# Minibinder mutations against a Pseudomonas Ig-like domain

A tryptophan is the only aromatic residue in this site on a bacterial Ig-like domain-containing protein from Pseudomonas. The rest of the site mixes aliphatic, polar and charged residues across strands and loops. Nothing here is measured experimentally: all structures and binding effects are computed predictions.

Target sequence: MKKMTAEKNDLPVPVIIEPAEGATVGRRPLISGTAEPAGDIVEVFKVAGTQLLRATVAADGLWSGALENLATGQHTITAKLVRGNQSSAWSPQRSFTVE

Starting binder, a helical protein of 64 residues: NQDYATDSRIFRRIVRRLRRLMEARGEMSPEIRRLFRRVARAKSDQEARALFRRIIRLQREARQ

Folding the sequences together gives this model.
């Protein structure tokens, strides 16, 4: 039964690289990673929360965006690739602490 | 001092971290290893980023 994988959401899942898992960062951290194809959008969200940023995948496959004034404490984020009305699956979660 | 836009230090950090991730996932073919070495030795950011794009494409293909 291949319908779930074949119908639509075969977009590549982006990879979150920074912050590293469990890192401690300031209140304006850079969120970055890789994805393909270039030109598509990566949307980063708080798990069970709001969108934190959108970034365009650059020609080299890198995407990044700086956040502003995150609350201190632990944060968990995830990302997906978006192309028009299509979205990839969610990336593995990434956790870090803001001080 | 927080300008991370097109910063080559940010790029190089991500290259190192992707390499480590790919090692952990068994995705380091001989071709990909050569490309990472070429990224490290590249004489310009433009060349390094073009080589990095090839790594990302090969990574996707290796996951098939």
């Amino acid at each position: 039964m291949k319908k779930m994988t074949a119908e639509k959401n075969d977009l590549p899942v982006p990879v979150i690289i920074e912050p590293a898992e469990g890192a401690t960062v300031g209140r304006r951290p850079l969120i970055s990673g890789t994805a393909e194809p270039a030109g598509d959008i990566v949307e980063v969200f708080k798990v069970a929360g709001t969108q934190l940023l959108r970034a365009t995948v650059a020609a080299d496959g890198l995407w990044s965006g700086a956040l502003e004034n995150l609350a201190t404490g632990q944060h968990t984020i995830t990302a997906k690739l978006v192309r028009g009305n299509q979205s990839s699956a969610w990336s593995p979660q990434r956790s870090f602490t803001v001080e | 001092n927080q300008d991370y836009a097109t910063d080559s230090r940010i790029f190089r950090r991500i290259v190192r971290r992707l390499r480590r991730l790919m090692e952990a996932r068994g995705e380091m073919s001989p071709e990909i290893r050569r490309l990472f070495r070429r990224v490290a030795r590249a004489k310009s950011d433009q060349e390094a980023r073009a080589l990095f794009r090839r790594i990302i494409r090969l990574q996707r293909e290796a996951r098939q």

Every mutation is in the binder, and each mutant is built on and compared with the current lead, the best design up to that point.

## 1. p.Leu21Gln

The starting design has no reliable pose on the target, so Leu21, in binder helix 1, has no assignable partner. With p.Leu21Gln, the design ranks about the same. The placement remains uncertain, and the mutation is set aside.

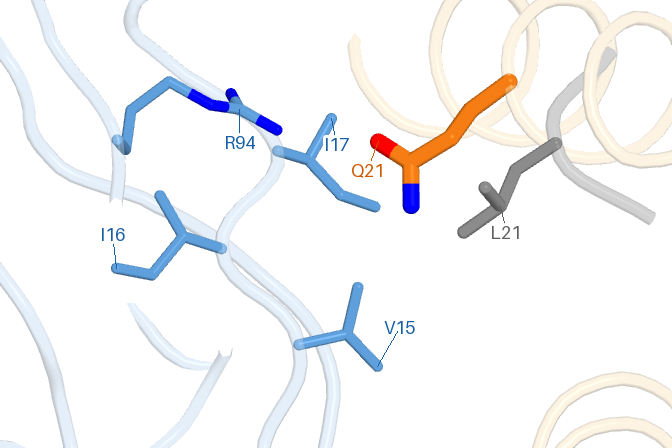
p.Leu21Gln near target Val15, Ile16, Ile17 and Arg94, with the old side chain gray, the new one orange and target residues blue. Throughout, dashed lines are the polar contacts of just the one model drawn; the description keeps to bonds found in a majority of the models.

## 2. p.Arg17Asn

p.Arg17Asn exchanges a long, positive side chain in helix 1, also without defined contacts, for a short amide. The change is predicted to be neutral. The binder still finds no dependable position, and the starting design remains the current lead.

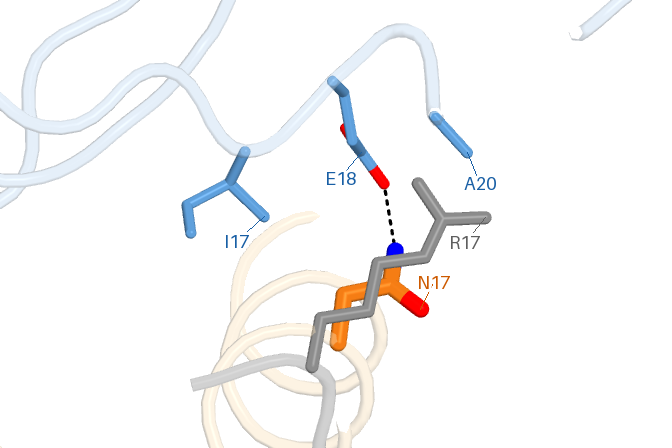
p.Arg17Asn with target Ile17, Glu18 and Ala20.

## 3. p.Arg17Asn + p.Leu21Gln + p.Gln59His

Both earlier mutations are combined with p.Gln59His in helix 3, where the old residue likewise has no defined partner. This mutant ranks far higher and becomes the current lead.

A credible pose emerges. Binder Asn17 hydrogen-bonds to target Glu18, Gln21 hydrogen-bonds to the target's Ile16 backbone and Arg94, and His59 grazes target Val15. Amides can both donate and accept hydrogen bonds, which plausibly suits this polar patch. Neither amide helps alone, however, and histidine is not tested separately, so the credit belongs to the combination.

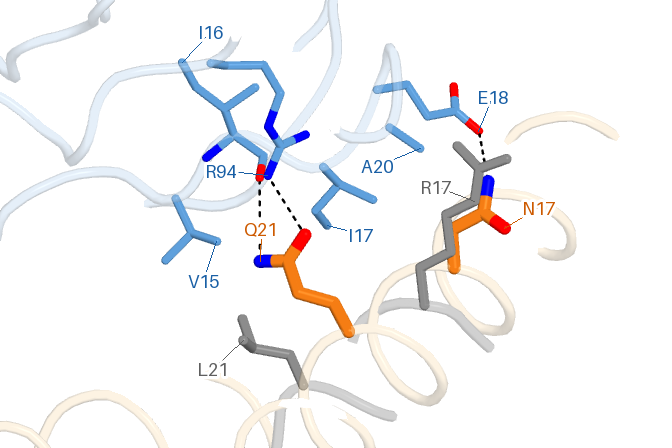
p.Arg17Asn and p.Leu21Gln with target Val15, Ile16, Ile17, Glu18, Ala20 and Arg94.

## 4. p.Leu18Asn

Binder Leu18, in helix 1, rests against target Ile17. p.Leu18Asn is predicted to weaken binding greatly and is rejected. The pose becomes uncertain again, probably because a polar amide is a poor partner for the hydrocarbon side chain of isoleucine.

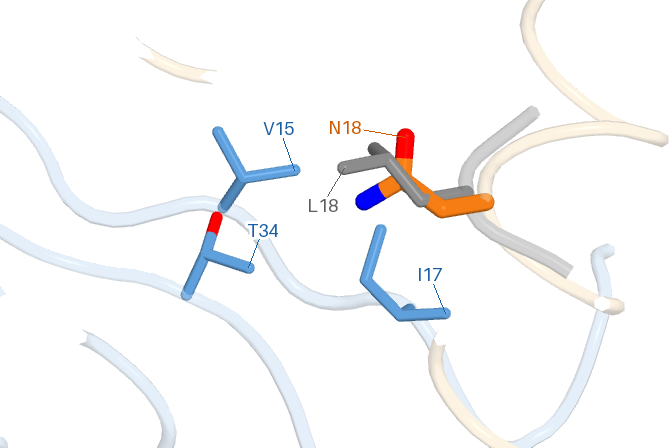
p.Leu18Asn with target Val15, Ile17 and Thr34.

## 5. p.Leu18Phe

p.Leu18Phe places an aromatic ring where the same leucine meets target Ile17. The mutant is superior by the score and takes over as the current lead. Phe18 keeps that contact and also reaches target Thr34. The broader nonpolar surface appears to outweigh a lost hydrogen bond between binder Arg63 and the backbone of target Val13.

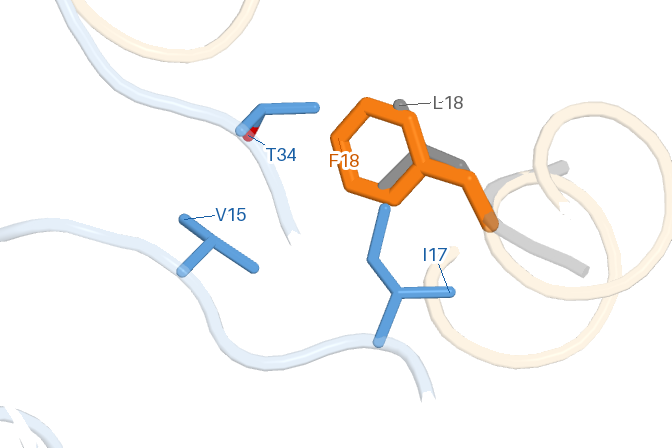
p.Leu18Phe with target Val15, Ile17 and Thr34.

## 6. p.Ile56Met

In helix 3, binder Ile56 nestles against target Thr34, Glu36 and Gly61. p.Ile56Met ranks far lower and is dropped. The mutant cannot be placed with confidence. Since both residues are hydrophobic, the likely issue is shape: compact, branched isoleucine may fit where a longer, flexible chain does not.

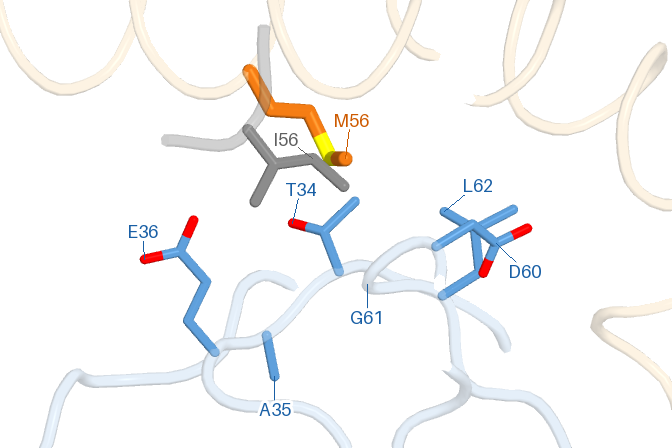
p.Ile56Met with target Thr34, Ala35, Glu36, Asp60, Gly61 and Leu62.

## 7. p.Phe18Met + p.Arg25Ile + p.Arg49Lys

Binder Phe18 covers target Ile17 and Thr34, and Arg25, further along helix 1, lies near the similarly charged target Arg94. Arg49, in helix 3, packs and forms a salt bridge with target Asp60. Replacing all three is predicted to be very harmful, and the current lead stands.

Lys49 preserves the salt bridge, Ile25 makes no stable contact, and Met18 retains only target Ile17. Binder Ile14 also leaves target Ser32, and Gln21 loses its hydrogen bond to the target backbone. Removing the ring may contribute, but the effects cannot be separated.

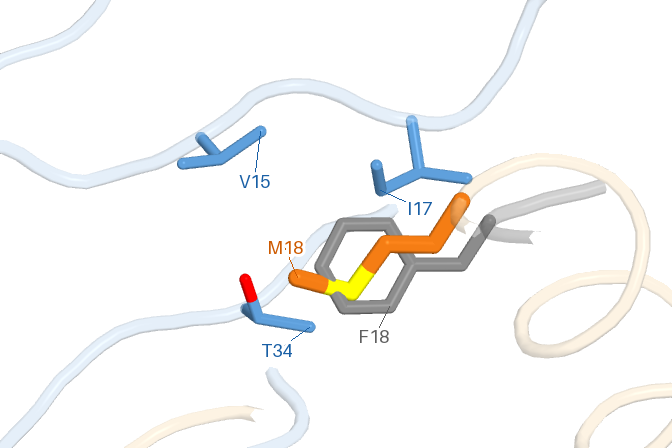
p.Phe18Met with target Val15, Ile17 and Thr34.

## 8. p.Asn17Asp

p.Asn17Asp turns the binder amide that hydrogen-bonds to target Glu18 into a carboxylate. It is predicted to weaken binding and is not kept. Asp17 still touches the glutamate, but like charges now face each other. Repulsion may shift helix 1, since Phe18 loses target Thr34 and Gln21 loses its bond to the target Ile16 backbone.

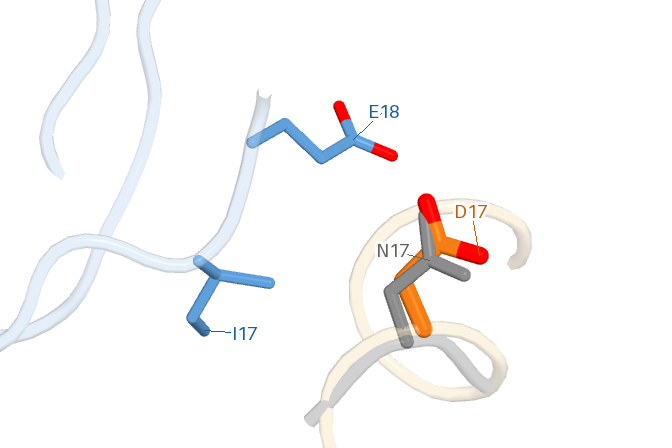
p.Asn17Asp with target Ile17 and Glu18.

## 9. p.His59Met

Binder His59 only brushes target Val15. With p.His59Met, the design is much inferior by the score, so histidine stays. Met59 has no persistent contact with the target. The loss of so light a touch does not explain an effect this large.

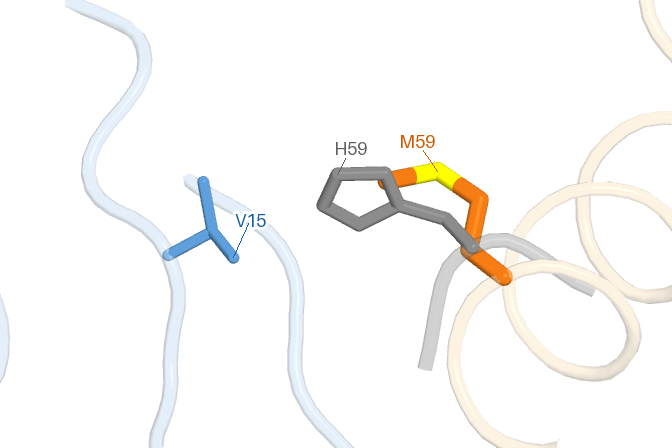
p.His59Met with target Val15.

## 10. p.Phe18Ala + p.Gln21Arg + p.Phe52Tyr

Binder Phe18 contacts target Ile17 and Thr34, Gln21 bonds to target Ile16 and Arg94, and Phe52, in helix 3, lies against target Thr34 and Leu62. The triple mutant ranks far lower and is discarded.

No reliable pose remains. Alanine removes nonpolar surface, arginine could bring positive charge near target Arg94, and tyrosine adds a hydroxyl to a packed position. Any of these could be responsible.

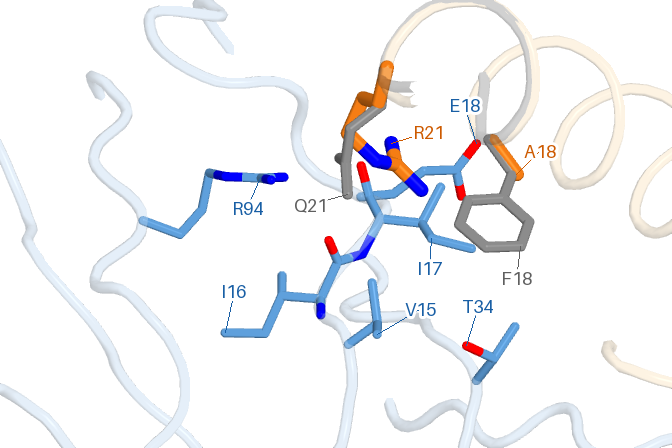
p.Gln21Arg and p.Phe18Ala, overlaid on the earlier design's pose, with target Val15, Ile16, Ile17, Glu18, Thr34 and Arg94.

## 11. p.Arg53Tyr

Binder Arg53, in helix 3, leans on target Asp60. p.Arg53Tyr is predicted to be harmless but brings no gain, so it is not adopted. Tyr53 contacts both Asp60 and Gly61 of the target, suggesting that packing here does not require a positive charge.

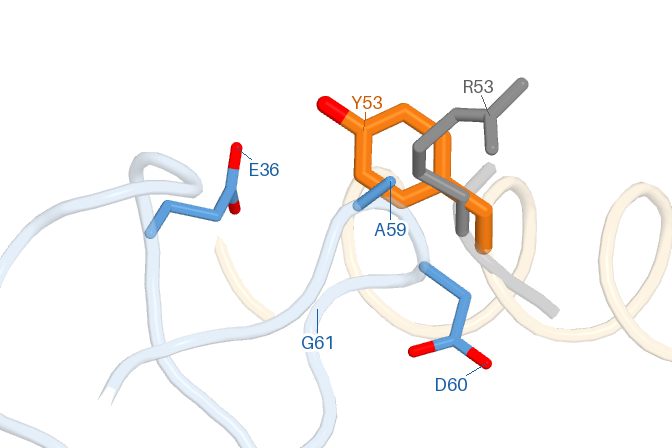
p.Arg53Tyr with target Glu36, Ala59, Asp60 and Gly61.

## 12. p.Phe52Met

p.Phe52Met replaces the binder ring that sits on target Thr34 and Leu62 with a flexible chain. It is predicted to strengthen binding greatly, and the mutant becomes the current lead.

Met52 itself keeps only target Leu62, and binder Ile14 loses target Ile17. Elsewhere, however, binder Phe11 gains target Asp60, Arg13 gains target Leu30, and Arg53 gains target Ala59. The slimmer side chain may let both helices settle more favorably on the surface.

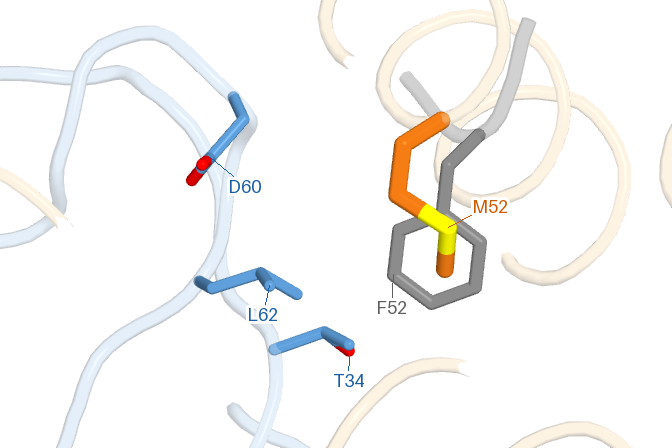
p.Phe52Met with target Thr34, Asp60 and Leu62.

## 13. p.Ala24Arg

Binder Ala24, in helix 1, makes no lasting contact with the target. p.Ala24Arg leaves the ranking essentially unchanged and is not carried forward. Arg24 just reaches target Ala20, consistent with a peripheral position that has room for a long side chain.

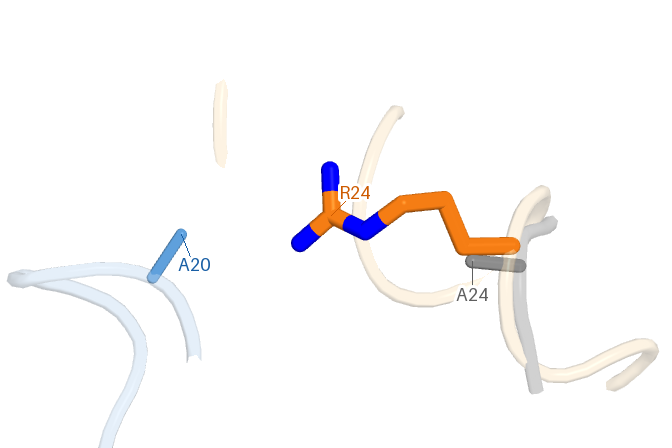
p.Ala24Arg with target Ala20.

## 14. p.Lys43Arg

Lys43 lies in a binder loop and has no regular target partner. The predicted effect of p.Lys43Arg is neutral, and lysine is retained. Arginine also stays clear of the target, so this charge-preserving exchange probably has little to act on.

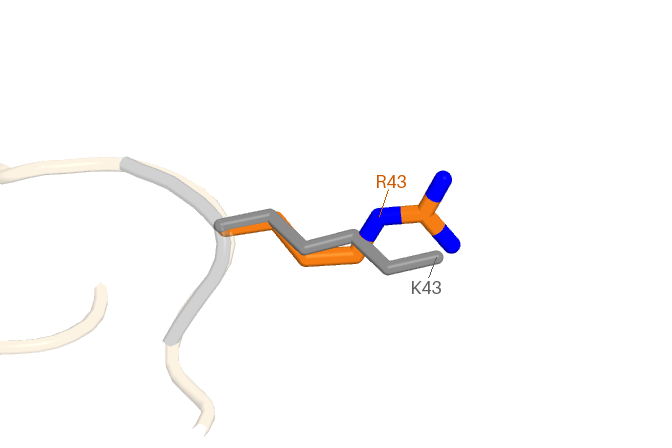
p.Lys43Arg, with no target residue near enough to be drawn.

## 15. p.Phe11Leu

Binder Phe11, in helix 1, rests on target Asp60 and Leu62. p.Phe11Leu is about equal by the score, and the current lead is unchanged. Leu11 only skims the same residues, which suggests that close packing by the ring is dispensable.

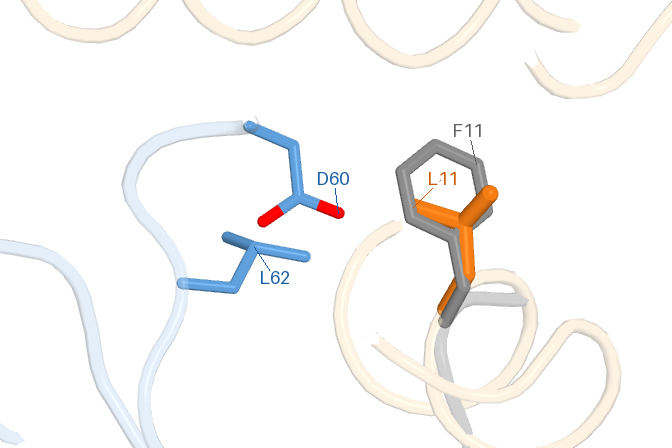
p.Phe11Leu with target Asp60 and Leu62.

## 16. p.Ile14Ala

One helical turn further on, binder Ile14 packs against target Ser32 and Leu62. p.Ile14Ala is predicted to weaken binding sharply and is rejected. Ala14 keeps only target Leu62. Binder Arg53 also loses target Ala59, although Arg57 gains packing on target Glu36. A methyl group probably leaves unfilled space over the target's strands.

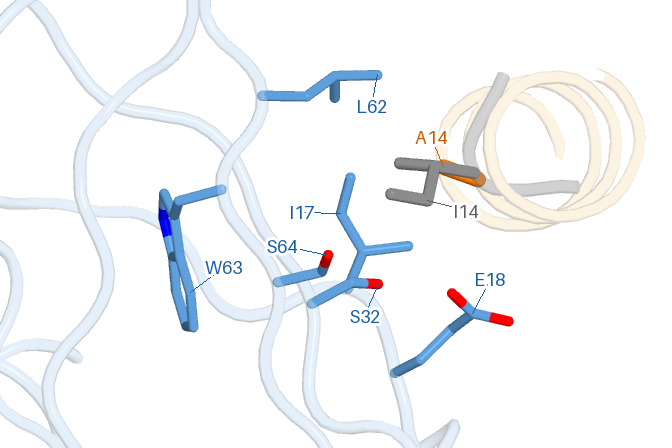
p.Ile14Ala with target Ile17, Glu18, Ser32, Leu62, Trp63 and Ser64.

## 17. p.Arg13Ile

Binder Arg13, in helix 1, lies along target Glu18 and Leu30 and forms a salt bridge with the glutamate. With p.Arg13Ile, the design ranks far lower, so arginine stays. Ile13 only grazes target Glu18, and renewed contact between binder Ile14 and target Ile17 does not compensate. Lost reach and lost charge could both matter.

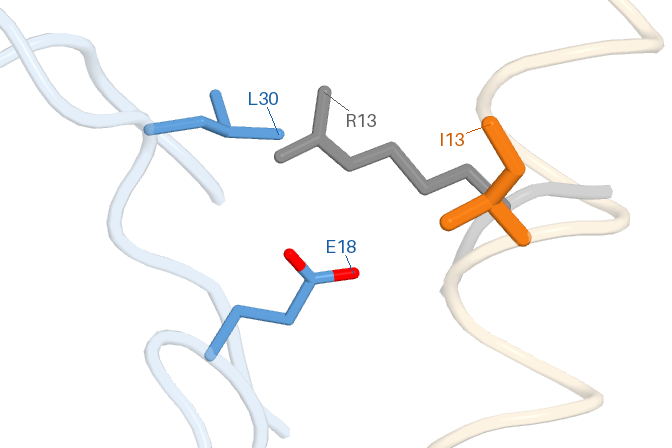
p.Arg13Ile with target Glu18 and Leu30.

## 18. p.Arg13Tyr

p.Arg13Tyr substitutes a large, neutral side chain for the same arginine on target Glu18 and Leu30. This is predicted to be strongly harmful and is not kept. Tyr13 packs against both residues but cannot form the salt bridge, which points to charge as the missing ingredient.

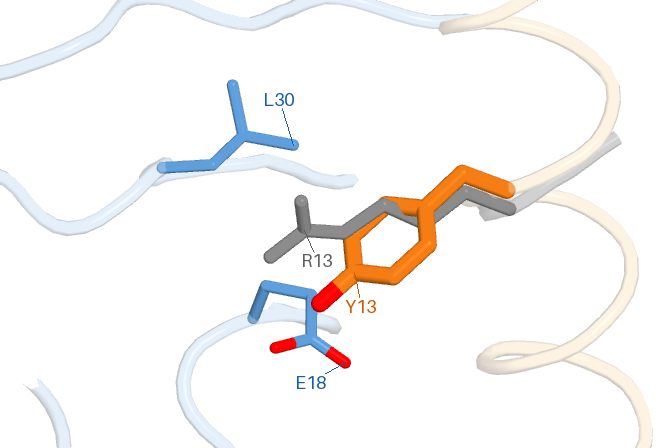
p.Arg13Tyr with target Glu18 and Leu30.

## 19. p.Arg13Met + p.Met52Ile + p.Arg57Phe

Binder Arg13 pairs with target Glu18 and covers Leu30, Met52 contacts target Leu62, and Arg57, in helix 3, lightly touches target Glu36. The combination is far inferior by the score and is discarded.

Ile52 and Phe57 preserve their predecessors' contacts, whereas Met13 only brushes its partners, and binder Arg53 loses target Ala59. The missing salt bridge fits the other results at position 13, though the accompanying mutations may contribute.

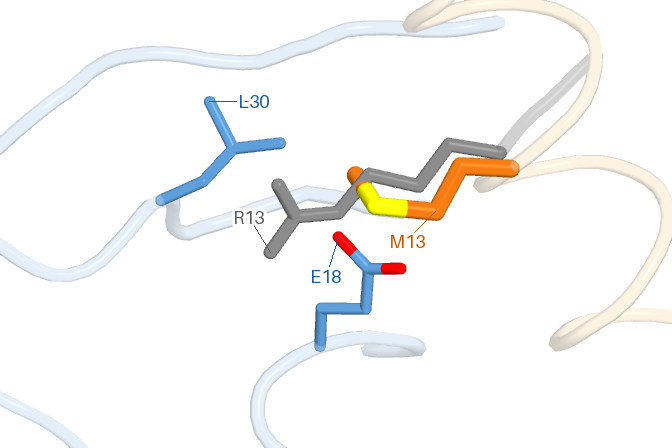
p.Arg13Met with target Glu18 and Leu30.

## Final design and requirements of the site

Mutant 12 is the best design overall. It carries p.Arg17Asn + p.Leu18Phe + p.Leu21Gln + p.Phe52Met + p.Gln59His, ranks far above the start and has a confidently predicted interface.

Final sequence: NQDYATDSRIFRRIVRNFRRQMEARGEMSPEIRRLFRRVARAKSDQEARALMRRIIRLHREARQ

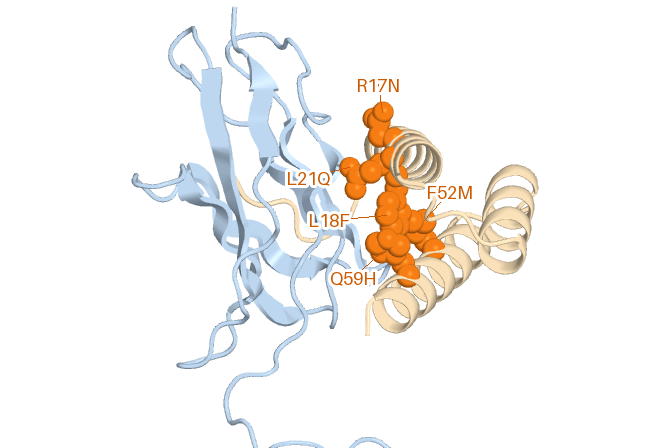
The whole final complex, with the target pale blue, the binder pale orange and side chains that differ from the start as orange spheres.

The predictions favor a nonpolar center with side chains of particular shapes. In binder helix 1, this means the bulk of Ile14 over target Ser32 and Leu62, and the ring of Phe18 over target Ile17 and Thr34. In helix 3, it means flexible Met52 on target Leu62 and branched Ile56 against target Thr34, Glu36 and Gly61.

Around this center, the predictions favor complementary polar groups: positive Arg13 and neutral Asn17 at target Glu18, and Gln21 at the target's Ile16 backbone and Arg94. Binder His59 is preferred to methionine for unclear reasons. Binder Arg49 and Arg60 form modelled salt bridges with target Asp60 and Glu36, respectively, although neither is tested alone. Binder positions 11, 24, 43 and 53 tolerate the substitutions tried.

The changes to avoid, according to the predictions, are removing the charge at binder position 13, shrinking 14, making 17 acidic or 18 polar, returning to phenylalanine at 52, and placing methionine at 56 or 59.